# Side-chain replacements in a minibinder against an ArsR family regulator

A lone tryptophan is the most distinctive residue of the site examined here, a mostly helical surface on a DNA-binding transcriptional regulator of the ArsR family. Variants of a 94-residue minibinder were compared against this target.

Target sequence: MSPRTPSKRQGPGKRQRSYAPVFAALGDRTRLSLVVRLSGGQPQSIAQLTEGSPLTRQAITKHLRVLESVGIVHAVRNGRENLFEFNPQPLEEMKRYLDLVSQQWDQALGRLKSFVEE

Starting binder sequence: DEDEEDGEGDNEELALALQELYDVLKALGFSPSDYFLLVVAIMIVEASKKGRKKIKKLIKKFIKKLKKAEGASDKELMKLAADFLKDVRAAAAQ

The predicted pose of the binder on its target:
């Protein structure tokens, strides 16, 4: 009996829903801010992304690695500098799910409004 | 100077506003893993420059409402959050 037998059987059926790491990566105050900054402009260096932040360069680097691990950012060499570039694809796919959830959310909140008026 | 400034400073101000919203929601007992802030961030990412300015104003207004809602029930907070999300979605679609 092999303990590496996949008792979870989650792999194949979970691949289409394996955005849990992306949700977790974006469940952080700093990482959300980094995404907003990178999405609104040009690729930026760690030094630029650290500017205006109370965090150290090391802390910003760790956050960028987490975002990179889930494909939200990519390191790009531009001459002497490593820049980080936003990749919208993981968020575009999650938008489809969030639009569906948002529609259900609106319906649930409508019910809550009636309930609160008790 | 002209009024044509569509600055990178607006994106930084928006990011700071989102951080403050995060802090206020956390103080009120919202989980950092709540998809709520993810939804807001995605709408910001997809918004035009004009939409981002509107969303920044909406976030600041929502923060003020949340600070006045100390002691509000979970249902009251959810209603404020739902209204805010509807406004953000409309601004992002501009």
């Amino acid at each position: 009996m092999s303990p590496r037998t996949p008792s979870k059987r989650q792999g194949p059926g979970k691949r289409q829903r394996s955005y849990a790491p992306v949700f977790a990566a974006l469940g952080d105050r700093t990482r959300l801010s980094l995404v907003v900054r990178l999405s609104g402009g040009q690729p930026q260096s760690i030094a630029q992304l650290t500017e205006g932040s109370p965090l150290t360069r090391q802390a910003i680097t760790k956050h960028l690695r987490v975002l990179e691990s889930v494909g939200i950012v990519h390191a790009v060499r531009n001459g002497r500098e490593n820049l980080f570039e936003f990749n919208p694809q993981p968020l575009e796919e999650m938008k489809r799910y969030l639009d569906l959830v948002s529609q259900q959310w609106d319906q649930a909140l409508g019910r809550l409004k009636s309930f609160v008026e008790e | 100077d002209e009024d044509e400034e569509d600055g990178e400073g607006d994106n930084e101000e928006l990011a700071l506003a989102l951080q403050e919203l995060y802090d206020v929601l956390k103080a009120l007992g919202f989980s950092p893993s709540d998809y709520f802030l993810l939804v807001v961030a995605i709408m910001i990412v997809e918004a035009s420059k004009k939409g981002r300015k509107k969303i920044k104003k909406l976030i600041k207004k929502f923060i003020k409402k949340l600070k006045k809602a100390e002691g509000a029930s979970d249902k009251e907070l959810m209603k404020l959050a739902a209204d805010f999300l509807k406004d953000v979605r409309a601004a992002a679609a501009q």

Every structure and every effect on binding described here came from computation, not from experiment. Each step made one replacement in the baseline, meaning the best design up to that point, and was judged against it.

## Helices 4 and 2 and the target's nonpolar surface

Step 1 introduced p.Met78Ile into binder helix 4. The starting design could not be placed reliably on the target, so Met78 had no assignable contacts. Predicted binding was essentially unchanged, and the start remained the baseline. Ile78 was modelled against target Lys113, a contact that apparently added little.

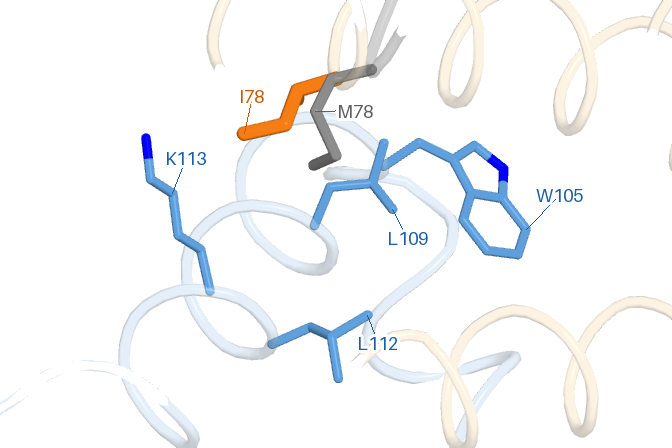
The p.Met78Ile replacement, with the old side chain in gray, the new one in orange, and target Trp105, Leu109, Leu112 and Lys113 in blue. These views use one predicted model apiece and draw its polar contacts as dashes; some don't hold up in repeat predictions, and the text doesn't count them.

Step 2 made p.Leu38Ile in binder helix 2, where the leucine likewise had no known partners. This replacement was predicted to improve binding greatly, and the variant became the baseline. The complex now had a defined arrangement, with Ile38 resting on target Phe23 and Leu26. Leucine and isoleucine are isomers, so shape was the likely cause: branching closer to the backbone may have fitted this nonpolar patch better.

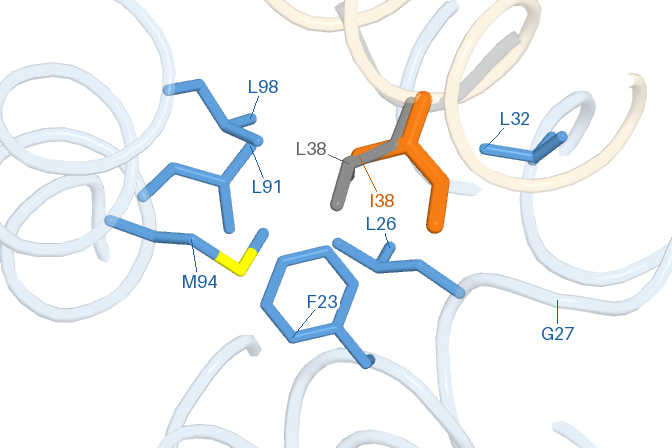
The p.Leu38Ile replacement among target Phe23, Leu26, Leu32, Met94 and Leu98.

## Charged side chains of helices 1 to 3

In step 3, p.Glu46Trp replaced a helix 2 glutamate that lay against target Lys95 and formed a salt bridge with it. The change was predicted to impair binding severely and was not kept. No dependable model of the complex emerged. Loss of the charge pair, the bulk of the indole ring, or both could have been responsible.

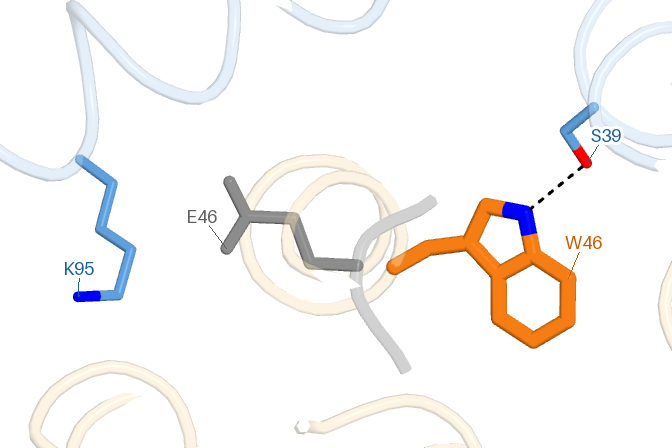
The p.Glu46Trp replacement beside target Ser39 and Lys95.

Step 4, p.Arg52Glu, altered a helix 3 arginine that hydrogen-bonded to target Ser39 and to the backbone of target Val36. A large impairment of binding was predicted, so Arg52 stayed. The variant had no well-defined position on the target. Glutamate is shorter than arginine and, when charged, cannot donate a hydrogen bond to a backbone carbonyl, which probably left it unable to play the same part.

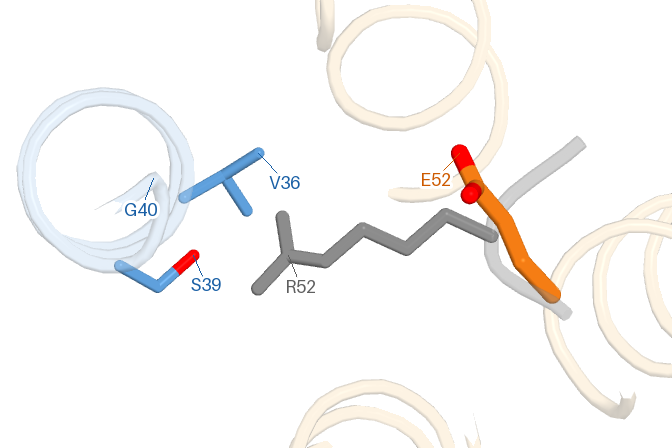
The p.Arg52Glu replacement with target Val36, Ser39 and Gly40.

Binder Asp23, in helix 1, formed a salt bridge with target Arg29, and step 5 lengthened it through p.Asp23Glu. Although the charge was preserved, the replacement was predicted to impair binding sharply and was discarded. The binder's placement became uncertain. This suggested that the pairing depended on side-chain length as well as on charge.

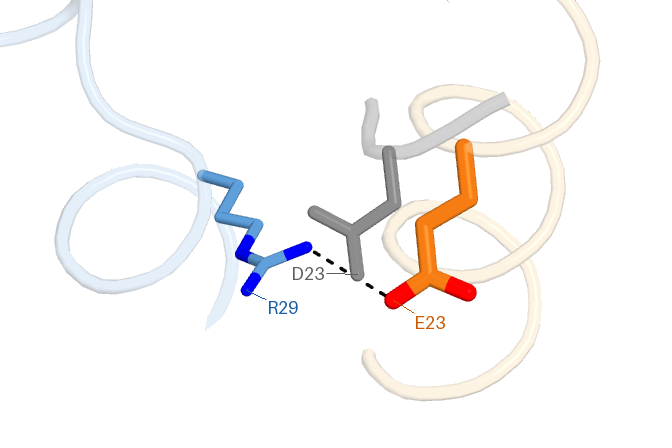
The p.Asp23Glu replacement opposite target Arg29.

## The contact faces of helices 1 and 2

Step 6 applied p.Ile38Phe to the binder isoleucine that sat on target Phe23 and Leu26. Binding was predicted to be heavily impaired, and Ile38 was retained. The phenylalanine variant could not be positioned with confidence. Since leucine had also left the complex undefined, hydrophobicity alone seemed insufficient here, and the compact, β-branched shape of isoleucine probably mattered.

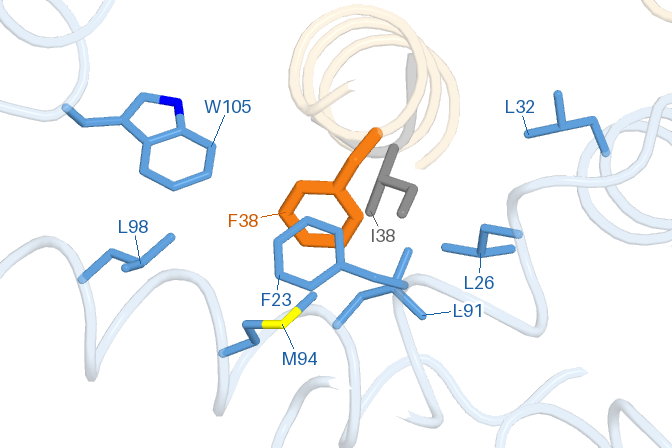
The p.Ile38Phe replacement amid target Phe23, Leu26, Leu32, Leu98 and Trp105.

In step 7, p.Gln19Trp changed a helix 1 glutamine that lay along target Arg29 and Ser33 and hydrogen-bonded to the serine. It was predicted to impair binding greatly and was dropped. No trustworthy bound arrangement was obtained. A large, rigid ring was presumably a poor substitute for a slender amide against this polar part of the target.

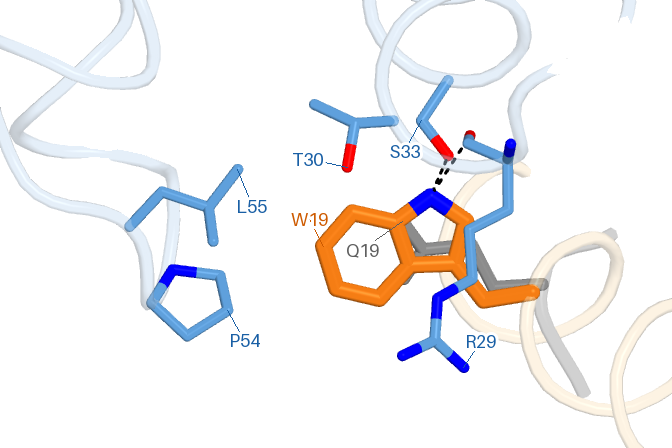
The p.Gln19Trp replacement near target Arg29, Thr30, Ser33, Pro54 and Leu55.

Step 8 tested p.Ile44Tyr in helix 2, where the isoleucine made nonpolar contact with target Val36. The prediction was a severe impairment of binding, and the baseline stood. Contacts for Tyr44 could not be established, but its longer, hydroxyl-tipped side chain may not have fitted the space beside the valine.

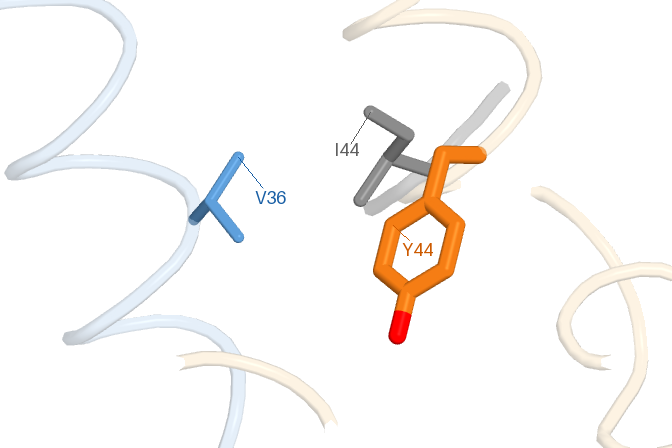
The p.Ile44Tyr replacement next to target Val36.

Binder Leu18, in helix 1, only grazed target Leu32 and Val36 before step 9 introduced p.Leu18Met. The replacement was predicted to impair binding and was not carried forward. Met18 kept just the faint contact with Val36, and binder Arg52 lost its hydrogen bond to that residue's backbone. The leucine may therefore have helped to position other interface residues despite making little contact itself.

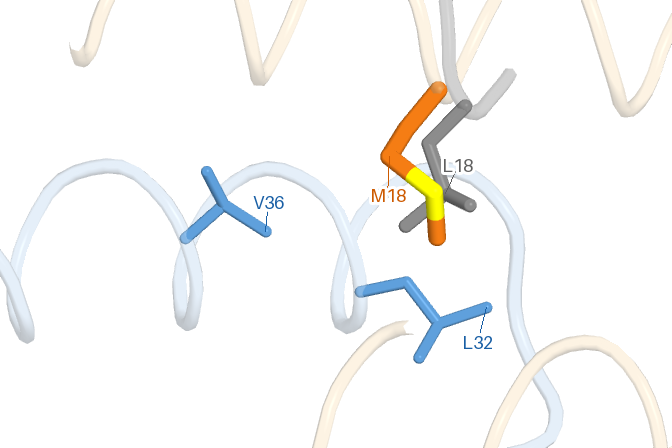
The p.Leu18Met replacement with target Leu32 and Val36.

## The edges of the interface

Step 10, p.Glu12Thr, removed a helix 1 glutamate that formed a salt bridge with target Arg37. Binding was predicted to stay about the same, and the baseline kept Glu12. Thr12 scarcely reached the arginine. This charge pair seemed dispensable, perhaps because water competes effectively for charges at the edge of an interface.

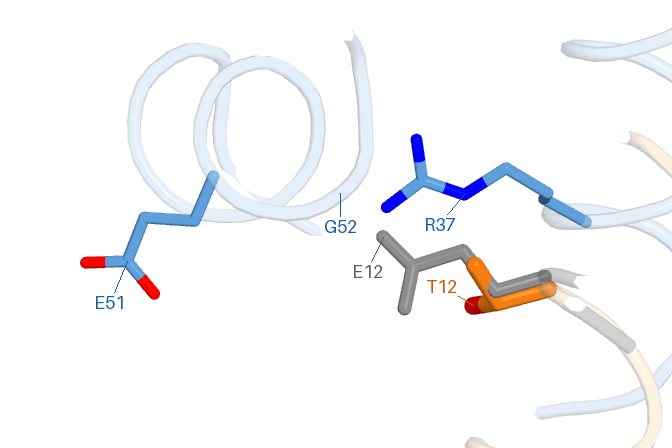
The p.Glu12Thr replacement near target Arg37, Glu51 and Gly52.

Step 11 made p.Val39Arg in helix 2, where the valine had only marginal contact with target Leu98. A large improvement in binding was predicted, and Arg39 joined Ile38 in the baseline. The arginine merely brushed target Ser102, which did not explain the size of the gain. Attraction to the nearby target residues Asp99 and Asp106 was one possible contribution, since a long, positively charged side chain can approach acidic groups beyond the reach of valine.

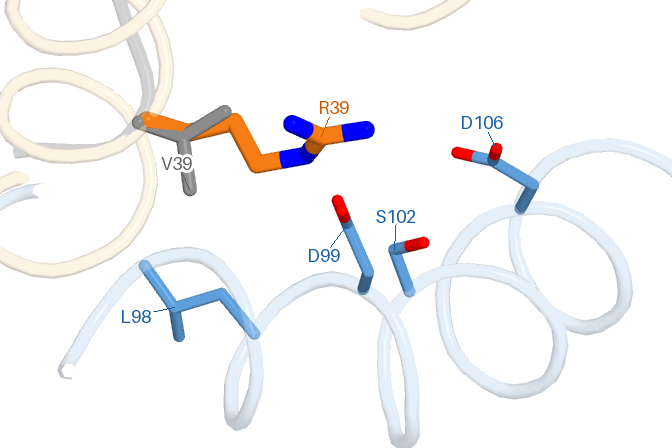
The p.Val39Arg replacement alongside target Leu98, Asp99, Ser102 and Asp106.

In step 12, p.Lys75Tyr replaced a helix 4 lysine that leaned on target Leu112. This was predicted to impair binding substantially, so the lysine remained. The variant yielded no reliable complex, and the cause was unclear from the contacts. A stiff aromatic ring may have been harder to accommodate than a flexible chain.

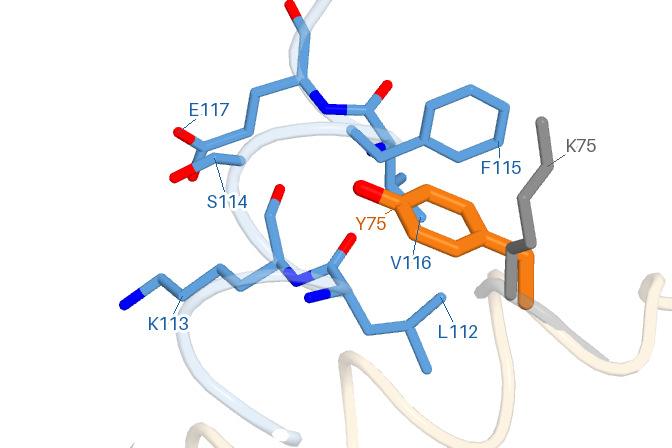
The p.Lys75Tyr variant laid onto the earlier design's pose, with target residues Leu112 to Glu117.

## Helix 2 and the target's aliphatic and aromatic residues

Step 13 introduced p.Ala41Leu at a binder alanine that only just reached target Leu32. It was predicted to improve binding, giving a baseline that carried Ile38, Arg39 and Leu41. The leucine nestled against target Leu26, Leu32 and Val35, and the binder shifted on the target. Binder Gln19 gained a hydrogen bond to the backbone of target Arg29, while binder Tyr22 and Leu37 came to rest on target Asp28 and Leu32, respectively. Leucine probably filled nonpolar space that alanine had left empty, although that effect could not be separated from the shift.

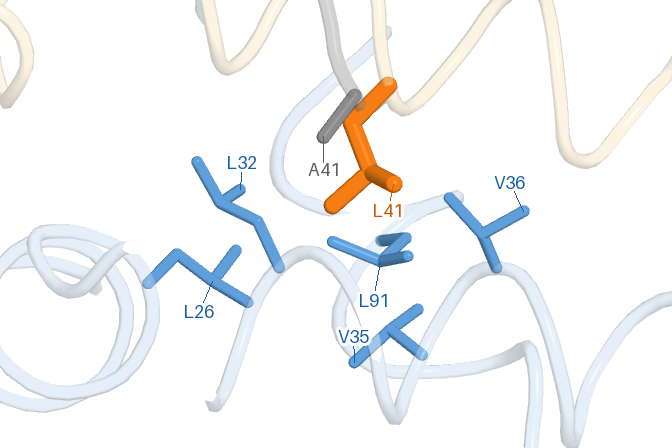
The p.Ala41Leu replacement among target Leu26, Leu32, Val35, Val36 and Leu91.

Binder Tyr35 lay against target Phe23 and Trp105, and step 14 changed it through p.Tyr35Ile. The replacement was predicted to impair binding severely and was set aside. The binder no longer had a credible placement. A short, β-branched side chain may have lacked the reach needed to meet the target from this position.

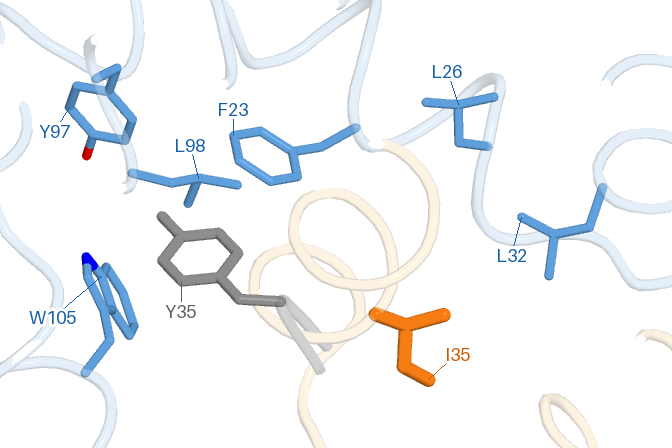
The p.Tyr35Ile variant superposed on the earlier design's pose, with target Phe23, Leu26, Tyr97, Leu98 and Trp105.

Step 15, p.Tyr35Arg, replaced the same tyrosine, again starting from its contacts with target Phe23 and Trp105. Little change in binding was predicted, and Tyr35 stayed in the baseline. Arg35 lay along target Leu98 and Val101 instead. Binder Arg39 also gained contact with Leu98, whereas binder Leu37 parted from target Leu32. Taken with the isoleucine result, this suggested that reach mattered more than aromaticity, with the methylene groups of arginine supplying an alternative nonpolar surface.

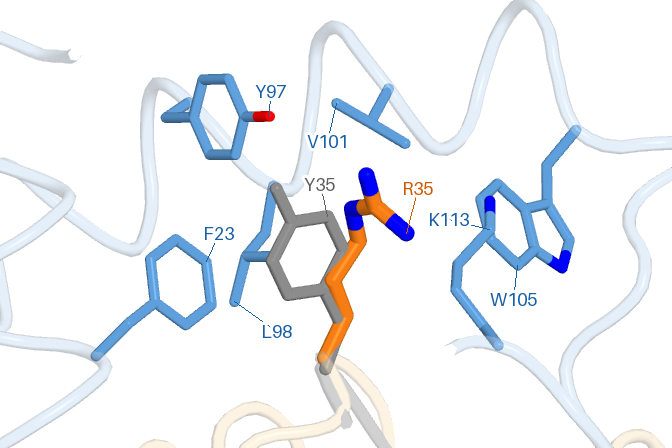
The p.Tyr35Arg replacement with target Phe23, Tyr97, Leu98, Val101 and Trp105.

## Around target Leu32 and Val36

In step 16, p.Ala15Leu enlarged a helix 1 alanine tucked against target Ser33, Val36 and Arg37. Binding was predicted to be greatly impaired, and the alanine was kept. Leu15 met the same target residues, and binder Gln19 gained a hydrogen bond to Ser33. However, binder Asn11 lost both its packing and its backbone hydrogen bond at target Gly40, and binder Leu14 separated from Val36. The larger side chain appeared to wedge this end of the helix away from the target.

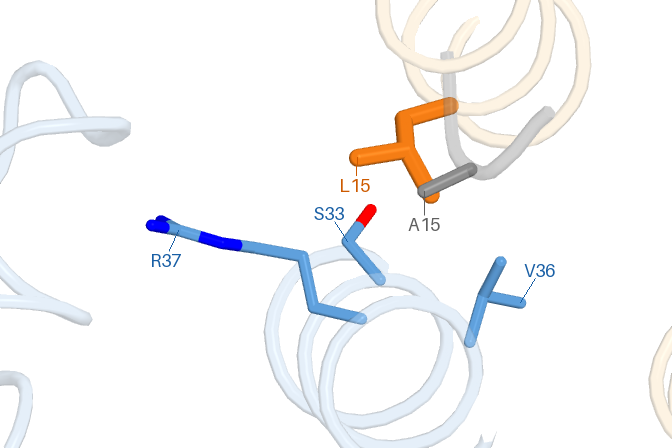
The p.Ala15Leu replacement facing target Ser33, Val36 and Arg37.

Step 17 applied p.Leu18Tyr to the binder leucine that lightly touched target Leu32 and Val36. An impairment of binding was predicted, leaving the baseline as it was. Tyr18 pressed more closely on both residues, and binder Met78 reached target Trp105. In exchange, binder Ala15 lost contact with target Ser33, binder Tyr22 left target Asp28, and binder Gln19 lost its hydrogen bond to the target Arg29 backbone. As with methionine, replacing this leucine seemed to disturb interactions elsewhere, and closer local packing did not compensate.

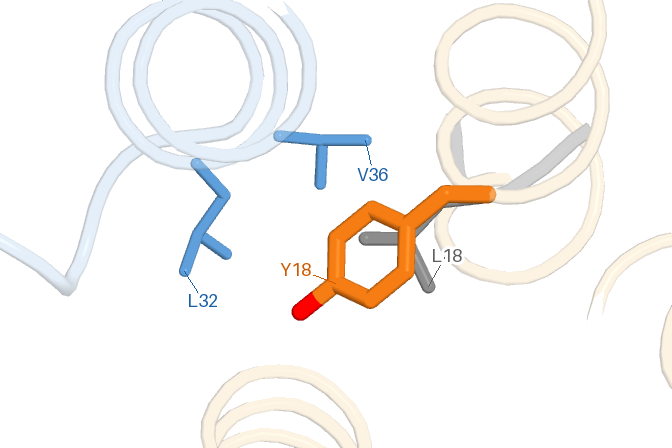
The p.Leu18Tyr replacement beside target Leu32 and Val36.

Step 18, p.Leu37Val, shortened a helix 2 leucine that rested on target Leu32. It was predicted neither to improve nor to impair binding appreciably, and it was not adopted. Val37 maintained the contact, and binder Tyr22 gained a hydrogen bond to the backbone of target Gly27. A smaller aliphatic side chain apparently sufficed here.

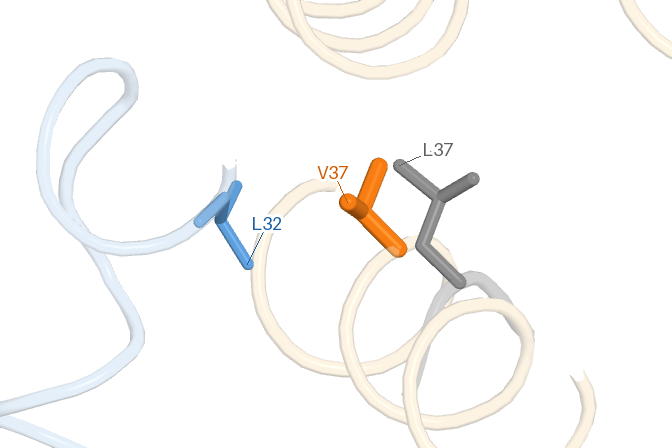
The p.Leu37Val replacement next to target Leu32.

Binder Leu14, in helix 1, sat against target Val36 when step 19 introduced p.Leu14Trp. The change was predicted to impair binding markedly, and the leucine was retained. No convincing complex was modelled. The large loss plausibly reflected too little room for an indole where the helices approached each other closely.

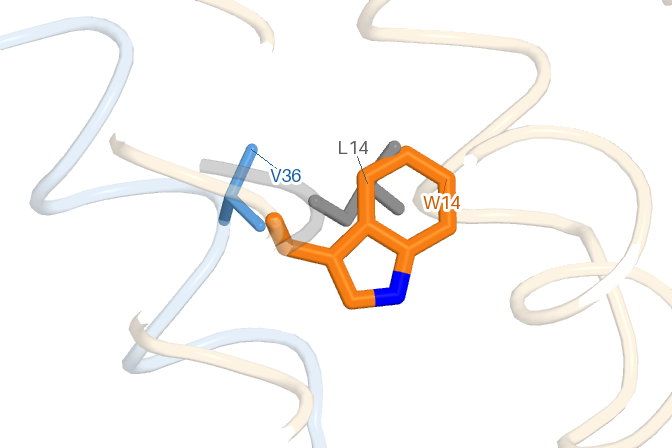
The p.Leu14Trp replacement with target Val36.

## The whole interface

The best design was the baseline established in step 13, which combined p.Leu38Ile, p.Val39Arg and p.Ala41Leu. It was predicted to bind far better than the start, and its interface was modelled with confidence. In this model binder Arg39 formed a salt bridge with target Asp106, consistent with an electrostatic role, while binder Glu46 touched target Lys95 without the earlier salt bridge.

Final binder sequence: DEDEEDGEGDNEELALALQELYDVLKALGFSPSDYFLIRVLIMIVEASKKGRKKIKKLIKKFIKKLKKAEGASDKELMKLAADFLKDVRAAAAQ

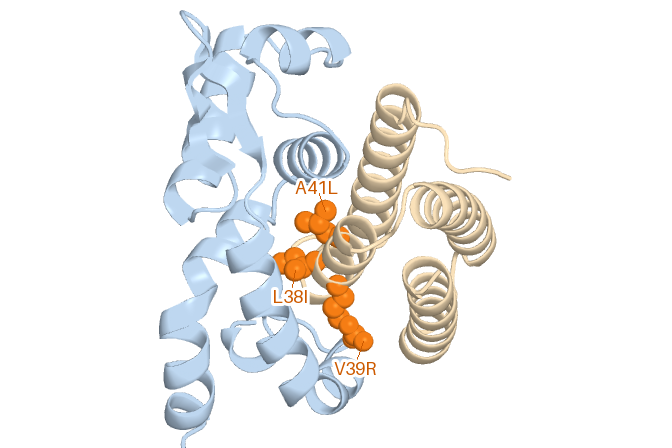
The whole final complex, with the target in pale blue, the binder in pale orange, and side chains that differ from the start as orange spheres.

The predictions favored a binder whose helix 2 presented closely fitted aliphatic side chains: isoleucine at position 38 against target Phe23 and Leu26, leucine at 41 against target Leu26, Leu32 and Val35, and isoleucine at 44 against target Val36. They also favored a far-reaching residue, tyrosine or arginine, at binder position 35 and an arginine at 39 near target Asp106. On binder helix 1, they preferred a small residue at 15, flanked by leucines at 14 and 18.

Around this core, the favored polar residues of the binder were Gln19 and Asp23 at target Arg29, Glu46 at target Lys95, and Arg52 as a hydrogen-bond donor to target Ser39 and the Val36 backbone. Binder positions 12 and 37 tolerated the replacements tried, as did position 78 in the starting design. The predictions argued against new aromatic bulk at binder positions 14, 18, 19, 38, 44, 46 and 75, and against leucine at 15 or 38, methionine at 18, a longer acid at 23, a short branched residue at 35 and charge reversal at 52.